# Side-chain replacements in a minibinder for an EexN family lipoprotein

The target is an EexN family lipoprotein from Serratia fonticola.

Target sequence: MKLKVMLLIISSILISGCGEEEVKSKQWWIEHPEETVNKYLECKKSGKDTPNCRNISDASIHLSKIHEPMKRIAKEEADKIKKDRGL

Starting binder sequence: SFTERVRRIKRRLQRLVRRNRGKIRQEIFGVYFLLQELEELIEAFERKASGSSTTTTTTTTATTTASVSELLRQIERLMRMLERIIEELERAQQ

Computed backbone of the complex, before any changes:
Amino acid sequence: MKLKVMLLIISSILISGCGEEEVKSKQWWIEHPEETVNKYLECKKSGKDTPNCRNISDASIHLSKIHEPMKRIAKEEADKIKKDRGL
Amino acid sequence: SFTERVRRIKRRLQRLVRRNRGKIRQEIFGVYFLLQELEELIEAFERKASGSSTTTTTTTTATTTASVSELLRQIERLMRMLERIIEELERAQQ
């Protein structure tokens, strides 16, 4: 019993280390707004210039007009720009 | 004119996005939000200057209470802010 549970946990951890992520279109990210918010934050933190992060960036601009969580992120970033640059 | 300055801002911003995706991209998202606010202000100004009271889709700013003079001041302030930010981002790209 305990060994089976441990093996399932270990297998899940090991599988997640794979690497190559499927590239999804800008339109796919627009159609999956909650995933886009999460991935936008990951892309911002990592600073990576991947095809997905480029598509997510474009989708986020669109979503900031119609999806409130993304709009809030955009507003927070705009407020930071104004503060940091003395505007 | 406001339309020409906005079109120039949009072209410069698109160029920044194409040429720099890393660190500059972190700031560009907020710049797009400011650009949206500017466009909403211009639309509100045009409605008030034309006598039209109808909005179609966007809604959130308190556009019905601001005078034409106040809208003009807000537009000019935000326009100059965006132009300065874009100039700084272009300089950092180099």
């Amino acid at each position: 019993m305990k060994l089976k549970v441990m093996l399932l946990i270990i297998s899940s951890i090991l599988i997640s280390g794979c690497g190559e992520e499927e590239v999804k279109s800008k339109q796919w990210w627009i159609e999956h707004p909650e995933e886009t918010v999460n991935k936008y934050l990951e892309c911002k933190k990592s600073g990576k210039d991947t095809p997905n992060c480029r598509n997510i960036s474009d989708a986020s601009i669109h979503l900031s007009k119609i999806h409130e969580p993304m709009k809030r992120i955009a507003k927070e970033e705009a407020d930071k720009i104004k503060k940091d640059r003395g505007l | 004119s406001f339309t020409e300055r906005v079109r120039r801002i949009k072209r410069r911003l698109q160029r920044l996005v194409r040429r720099n995706r890393g660190k500059i991209r972190q700031e560009i998202f907020g710049v797009y939000f400011l650009l949206q606010e500017l466009e909403e202000l211009i639309e509100a100004f045009e409605r008030k200057a034309s006598g039209s009271s109808t909005t179609t889709t966007t809604t959130t700013t308190a556009t019905t209470t601001a005078s034409v003079s106040e809208l003009l001041r807000q537009i000019e302030r935000l326009m100059r802010m965006l132009e300065r930010i874009i100039e700084e981002l272009e300089r950092a790209q180099q």

All structures and outcomes here are computed predictions, plausible but not verified by measurement.

## Binder helices 2 and 3

Is the F33I mutant worth synthesizing if the goal is tighter binding?

No, it is predicted to bind worse, so the starting design remains the running best. In binder helix 2, F33 lies against target K71, A74, K75 and A78. Isoleucine keeps only the alanines, probably because it lacks the ring's reach, and new packing by binder L34 and M81 does not compensate.

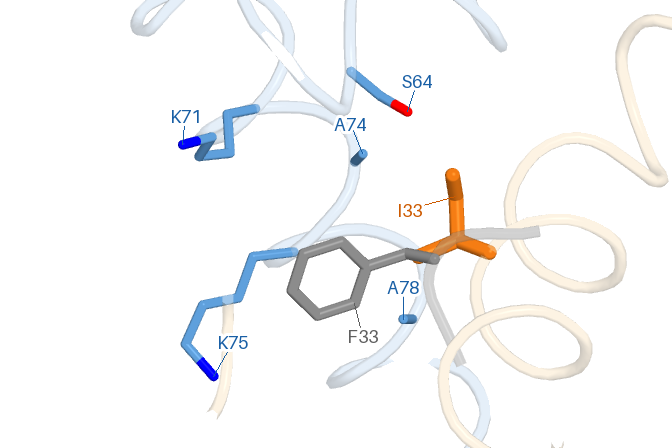
F33I, with the old side chain in gray, the new one in orange, and target S64, K71, A74, K75 and A78 in blue. Dashes in these pictures mark polar contacts in a single prediction; the description keeps to bonds found in a majority of the models.

Relative to the running best, is the S69A mutant a tighter or a looser binder?

Neither: predicted affinity is about the same, and the replacement is not kept. Neither serine nor alanine makes lasting contact with the target from this helix 3 position.

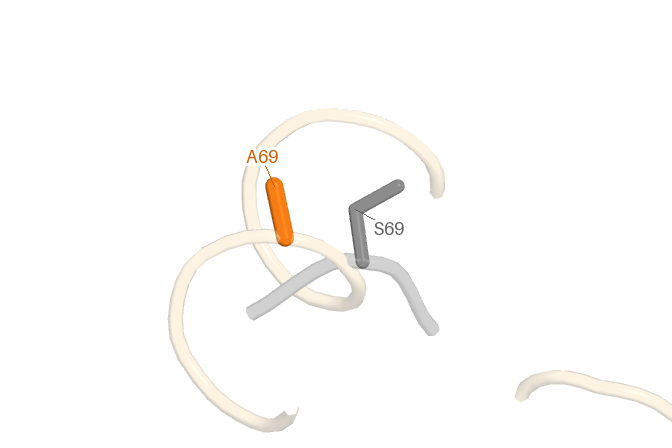
S69A, with no target residue near enough to draw.

Do L34V and E37Q together leave binding better or worse than in the running best?

Better, in the model, and this mutant becomes the running best. In helix 2, V34 keeps leucine's contact with target A78 and trades target K82 for I81. Q37 hydrogen-bonds to target K82, whereas the glutamate had no steady partner. The binder also shifts, bringing its F33 against target I61 and S64. Neither replacement can be credited alone.

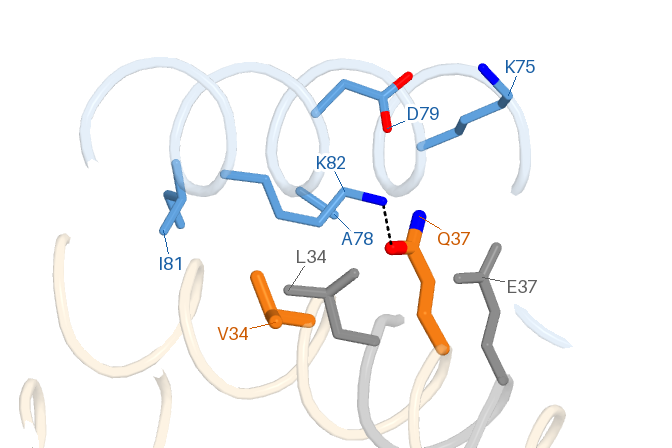
L34V and E37Q beside target K75, A78, D79, I81 and K82.

Does pairing F33L with L78I tend to improve or spoil binding?

It is predicted to spoil it badly, and both are dropped. Binder L33 holds on to target A74 and E77 but loses the ring's contacts with target Y40, I61 and S64. In helix 3, residue 78 meets target K82 either way. The contacts point toward position 33, though this mutant does not isolate it.

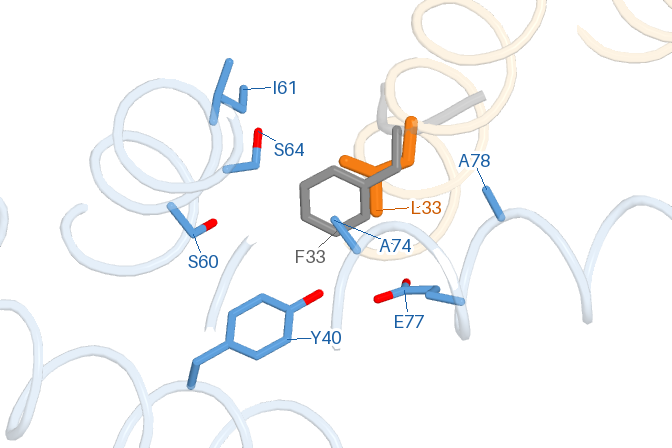
F33L among target Y40, I61, S64, A74 and E77.

## Polar contacts around target D49 and K82

Any binding benefit from R25S with Q37N?

None: the pair is a predicted liability and is discarded. In helix 2, S25 gives up arginine's salt bridge to target D49 and its packing against target R54. N37, a carbon shorter than glutamine, loses the hydrogen bond to target K82. Both side chains may be too short for their partners.

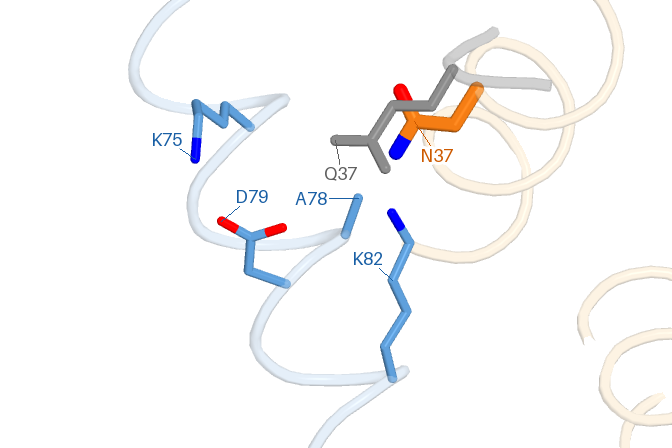
Q37N near target K75, A78, D79 and K82.

Is a mutant carrying R21Y and E88I worth making for tighter binding?

No, it is expected to bind far worse. Binder R21, in a loop, forms a salt bridge with target D49, and binder E88, in helix 3, forms another with target R85. The replacements still touch those residues but cannot pair with their charges, and the binder shifts. Tyrosine's new contact with target R54 and hydrogen bond to target S57 apparently fall short of repaying the loss.

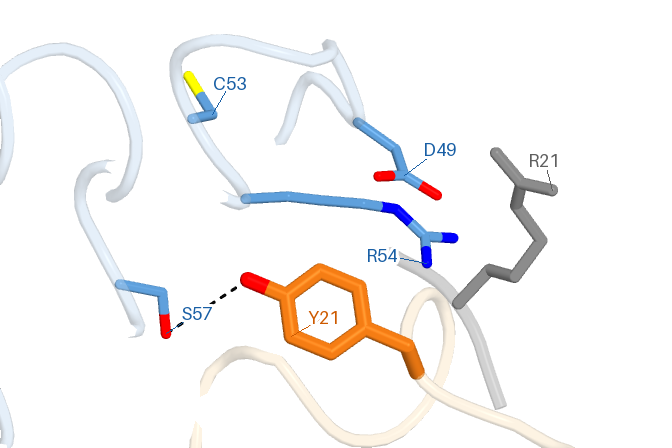
R21Y near target D49, C53, R54 and S57, with the old binder overlaid on the new pose.

Compared with the running best, does the Q37I mutant bind more tightly or more loosely?

More loosely, by prediction, so glutamine stays. Isoleucine cannot hydrogen-bond to target K82 and only grazes target A78. This position seems to suit a long, neutral, polar side chain.

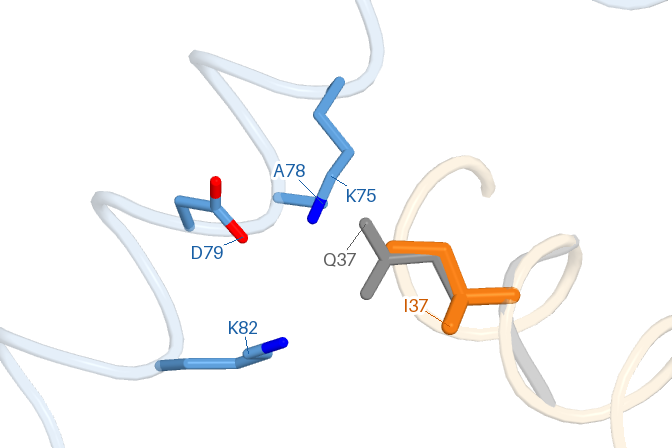
Q37I facing target K75, A78, D79 and K82.

Is binding better or worse with R21W and E88I?

Far worse in the model, and neither is kept. The salt bridges to target D49 and R85 again disappear as the binder shifts. W21 hydrogen-bonds to target D49 and lies along target R54 and S57, while binder I88 scarcely reaches its old partner. E88I could explain both this result and the tyrosine mutant's, but it is never tested alone.

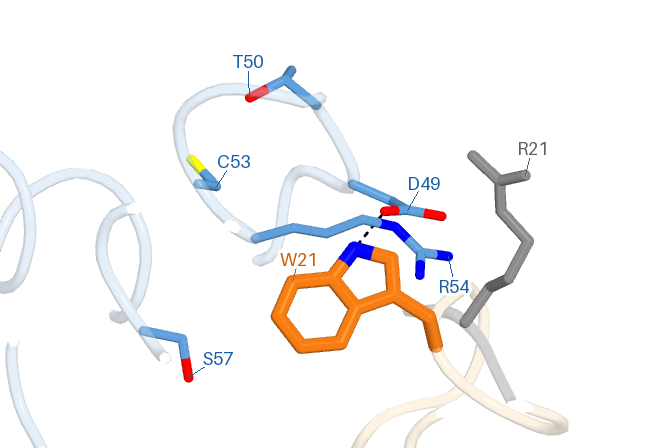
R21W beside target D49, T50, C53, R54 and S57.

## Helix 2 and the loop before it

Does the Q26F replacement tend to improve or spoil binding?

It is predicted to improve it, and F26 joins the running best. Glutamine at this helix 2 position only brushes target C43, K44, G47 and K48. Phenylalanine settles against target Y40, C43, K44 and S57, plausibly covering surface that the flexible amide left open. Binder R25 also gains a hydrogen bond to target S57 and a salt bridge to target D58.

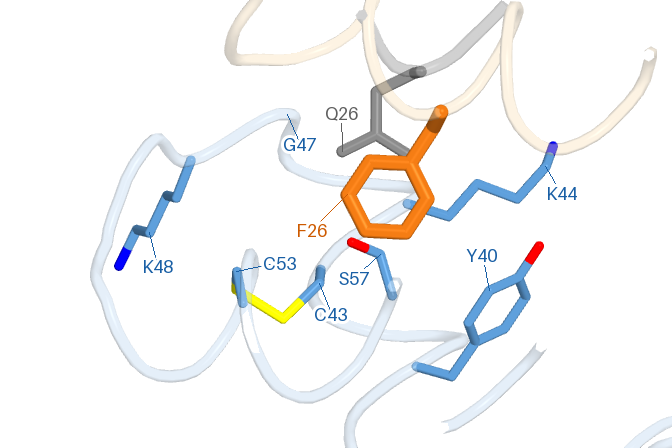
Q26F among target Y40, C43, K44, G47, K48 and S57.

Is there any gain in binding from K23E with F33V?

None: the computed loss is large, and the pair is dropped. Binder position 23 reverses charge but only skims the target before and after. V33 touches target A74 and A78, abandoning the ring's contacts with target S60, I61, S64 and E77. Binder R25 loses its new polar bonds too. The smaller side chain at 33 is a likely cause, though the charge reversal may contribute.

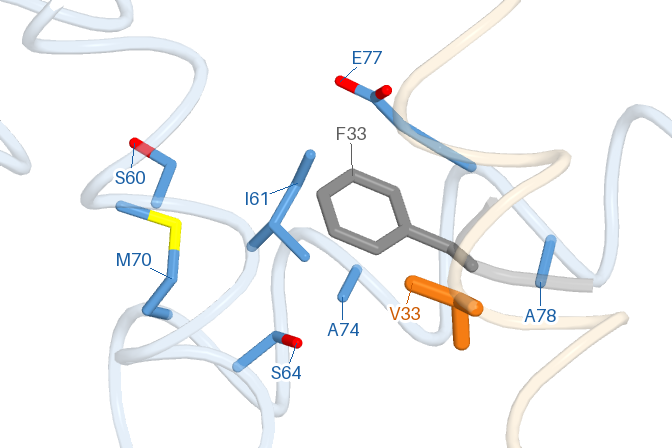
F33V with target S60, I61, S64, A74, E77 and A78.

Would F33L alone be worth synthesizing as a tighter binder?

No, its predicted binding is far worse, so F33 stays. Leucine rests on target A74, K75 and A78 and lets go of target S60, I61, S64 and E77. This isolates position 33 and suggests that the ring bridges two helical stretches of the target, a gap that leucine, isoleucine and valine fail to span.

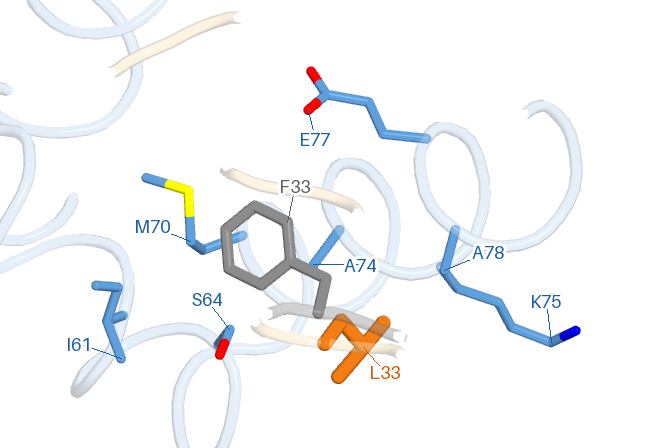
F33L with target I61, S64, A74, K75, E77 and A78.

Against the running best, is the R21K mutant tighter or looser?

Neither: modelled affinity roughly matches, and arginine is retained. Lysine still touches target D49 but loses the salt bridge, while also escaping the like charge of target R54. The two effects may cancel.

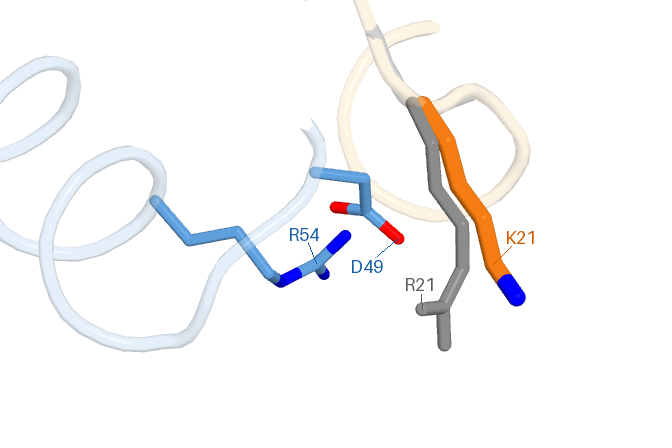
R21K next to target D49 and R54.

Do G22E and F26Y leave the binder holding its target better or worse?

Much worse, the model predicts, and both are discarded. Loop position 22 hardly meets the target as either residue. Y26 leaves target Y40 and S57 for target G47 and K48, hydrogen-bonding to the latter's backbone. The added hydroxyl may redirect the ring, or glutamate may strain the loop and repel target D49. This mutant cannot separate those explanations.

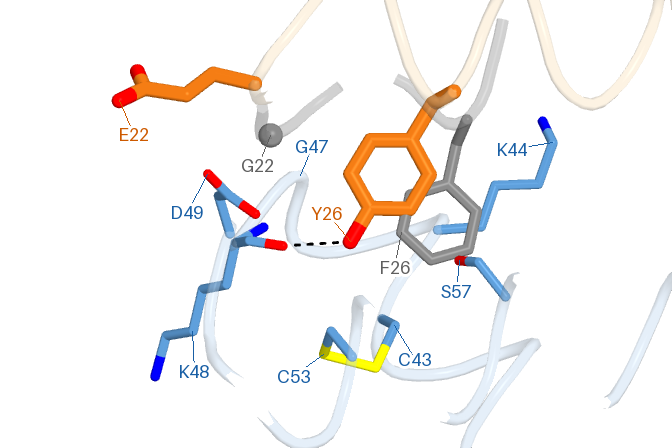
F26Y and G22E near target C43, K44, G47, K48, D49 and S57.

## Around target R85 and I61

Is I85L likely to improve or spoil binding?

It seems to do neither in the model, so isoleucine stays. At this helix 3 position, either side chain lies against target R85, suggesting some tolerance for shape. Binder M81 loses contact with target K82 at no evident cost.

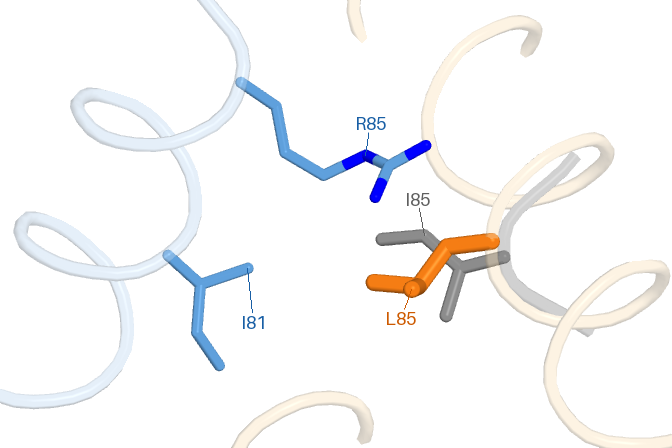
I85L beside target I81 and R85.

Any benefit to binding from Q36D?

None: it is a predicted liability and is not kept. In helix 2, Q36 hydrogen-bonds to target S64 and the backbone of target I61. The shorter aspartate exchanges these for a salt bridge to target K65. A charge pair need not outweigh well-placed hydrogen bonds, perhaps because charged groups pay more to shed water.

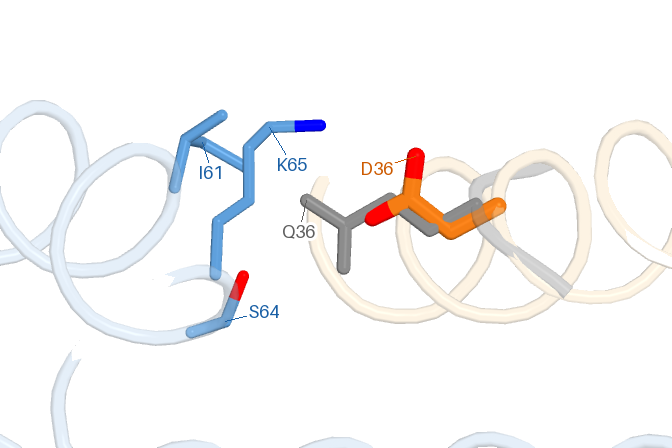
Q36D with target I61, S64 and K65.

## Binder helix 1, the loops and other positions

For tighter binding, is the mutant with V17M and T65S worth synthesizing?

Yes, likely so: predicted binding improves, and both enter the running best. In helix 1, methionine reaches target I61, whereas valine had no lasting contact. Position 65 in helix 3 has no steady partner either way, and binder Q36 loses its bond to the target backbone. The new nonpolar contact is the likelier explanation, although V17M is not tested alone.

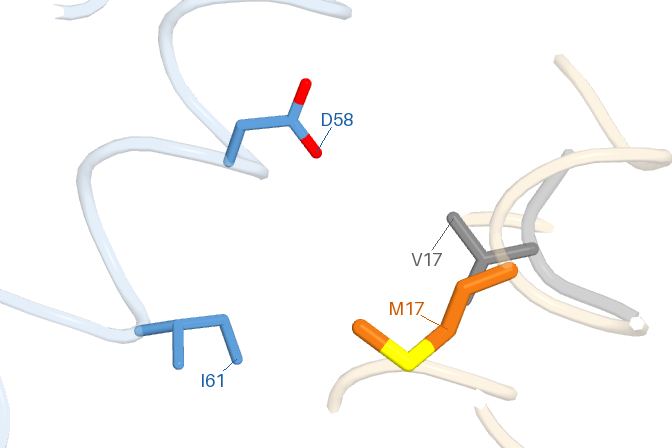
V17M near target D58 and I61.

Relative to the running best, does R21K with F26M give a tighter or a looser binder?

A looser one, by prediction, so neither is adopted. M26 keeps target Y40 and K44 but loses target C43 and S57. Binder K21 gives up the salt bridge to target D49, and binder M17 comes away from target I61. Since R21K alone made little difference in an earlier design, losing the ring is the more probable cause.

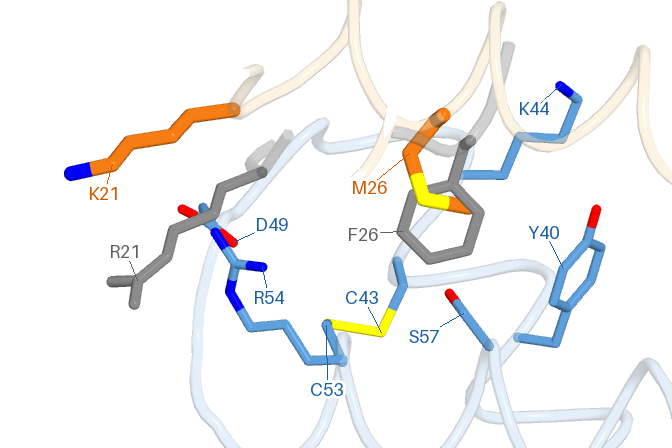
F26M and R21K with target Y40, C43, K44, D49, R54 and S57.

Does S52E leave binding better or worse than in the running best?

Neither: computed binding is about equal, and serine stays. This binder loop position has no steady contact with the target, so the added charge presumably finds nothing to act on.

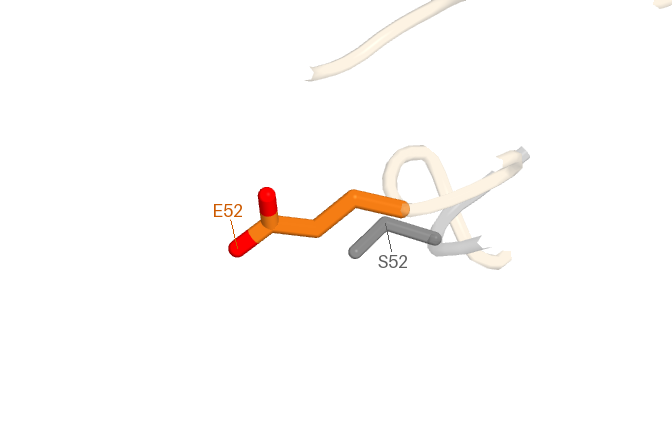
S52E, with no target residue close enough to show.

## What the target wants from a binder

The best design overall carries V17M, Q26F, L34V, E37Q and T65S. It is predicted to bind far better than the starting design, and its interface is modelled with confidence.

Final binder sequence: SFTERVRRIKRRLQRLMRRNRGKIRFEIFGVYFVLQQLEELIEAFERKASGSSTTTTTTTTATTSASVSELLRQIERLMRMLERIIEELERAQQ

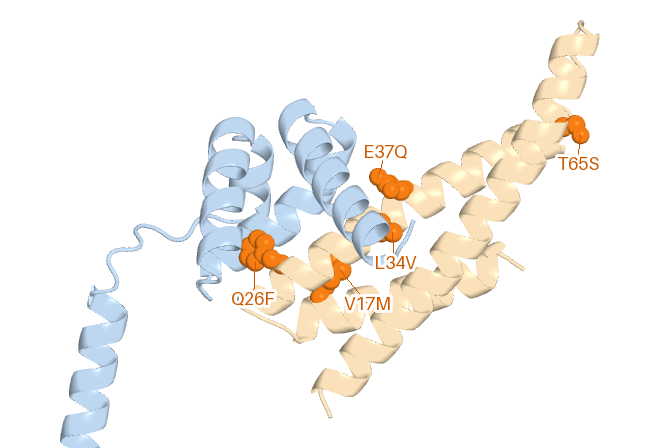
The final complex, with the target in pale blue, the binder in pale orange and side chains that differ from the start as orange spheres.

The predictions favor an interface carried by binder helix 2, with phenylalanine at 26 against target Y40, C43, K44 and S57, and phenylalanine at 33 reaching from target I61 and S64 to A74 and E77. Beside these, they favor long, neutral hydrogen bonders: binder Q36 for target S64, and binder Q37 for target D79 and K82. Binder V34 and M17 supply nonpolar packing, though each arrived with another replacement.

The favored design also keeps binder R21, R25 and E88 paired with target D49, D58 and R85, respectively, although the evidence for these charges comes from combined replacements. Lysine is tolerated at binder position 21 and leucine at 85, while the changes tried at 52 and 69 make little difference.

The predictions argue against smaller aliphatic residues at binder position 33, aspartate at 36 and isoleucine at 37. Less directly, they disfavor tyrosine or methionine at 26, shortening 25 and 37 together, and combining an aromatic residue at 21 with isoleucine at 88.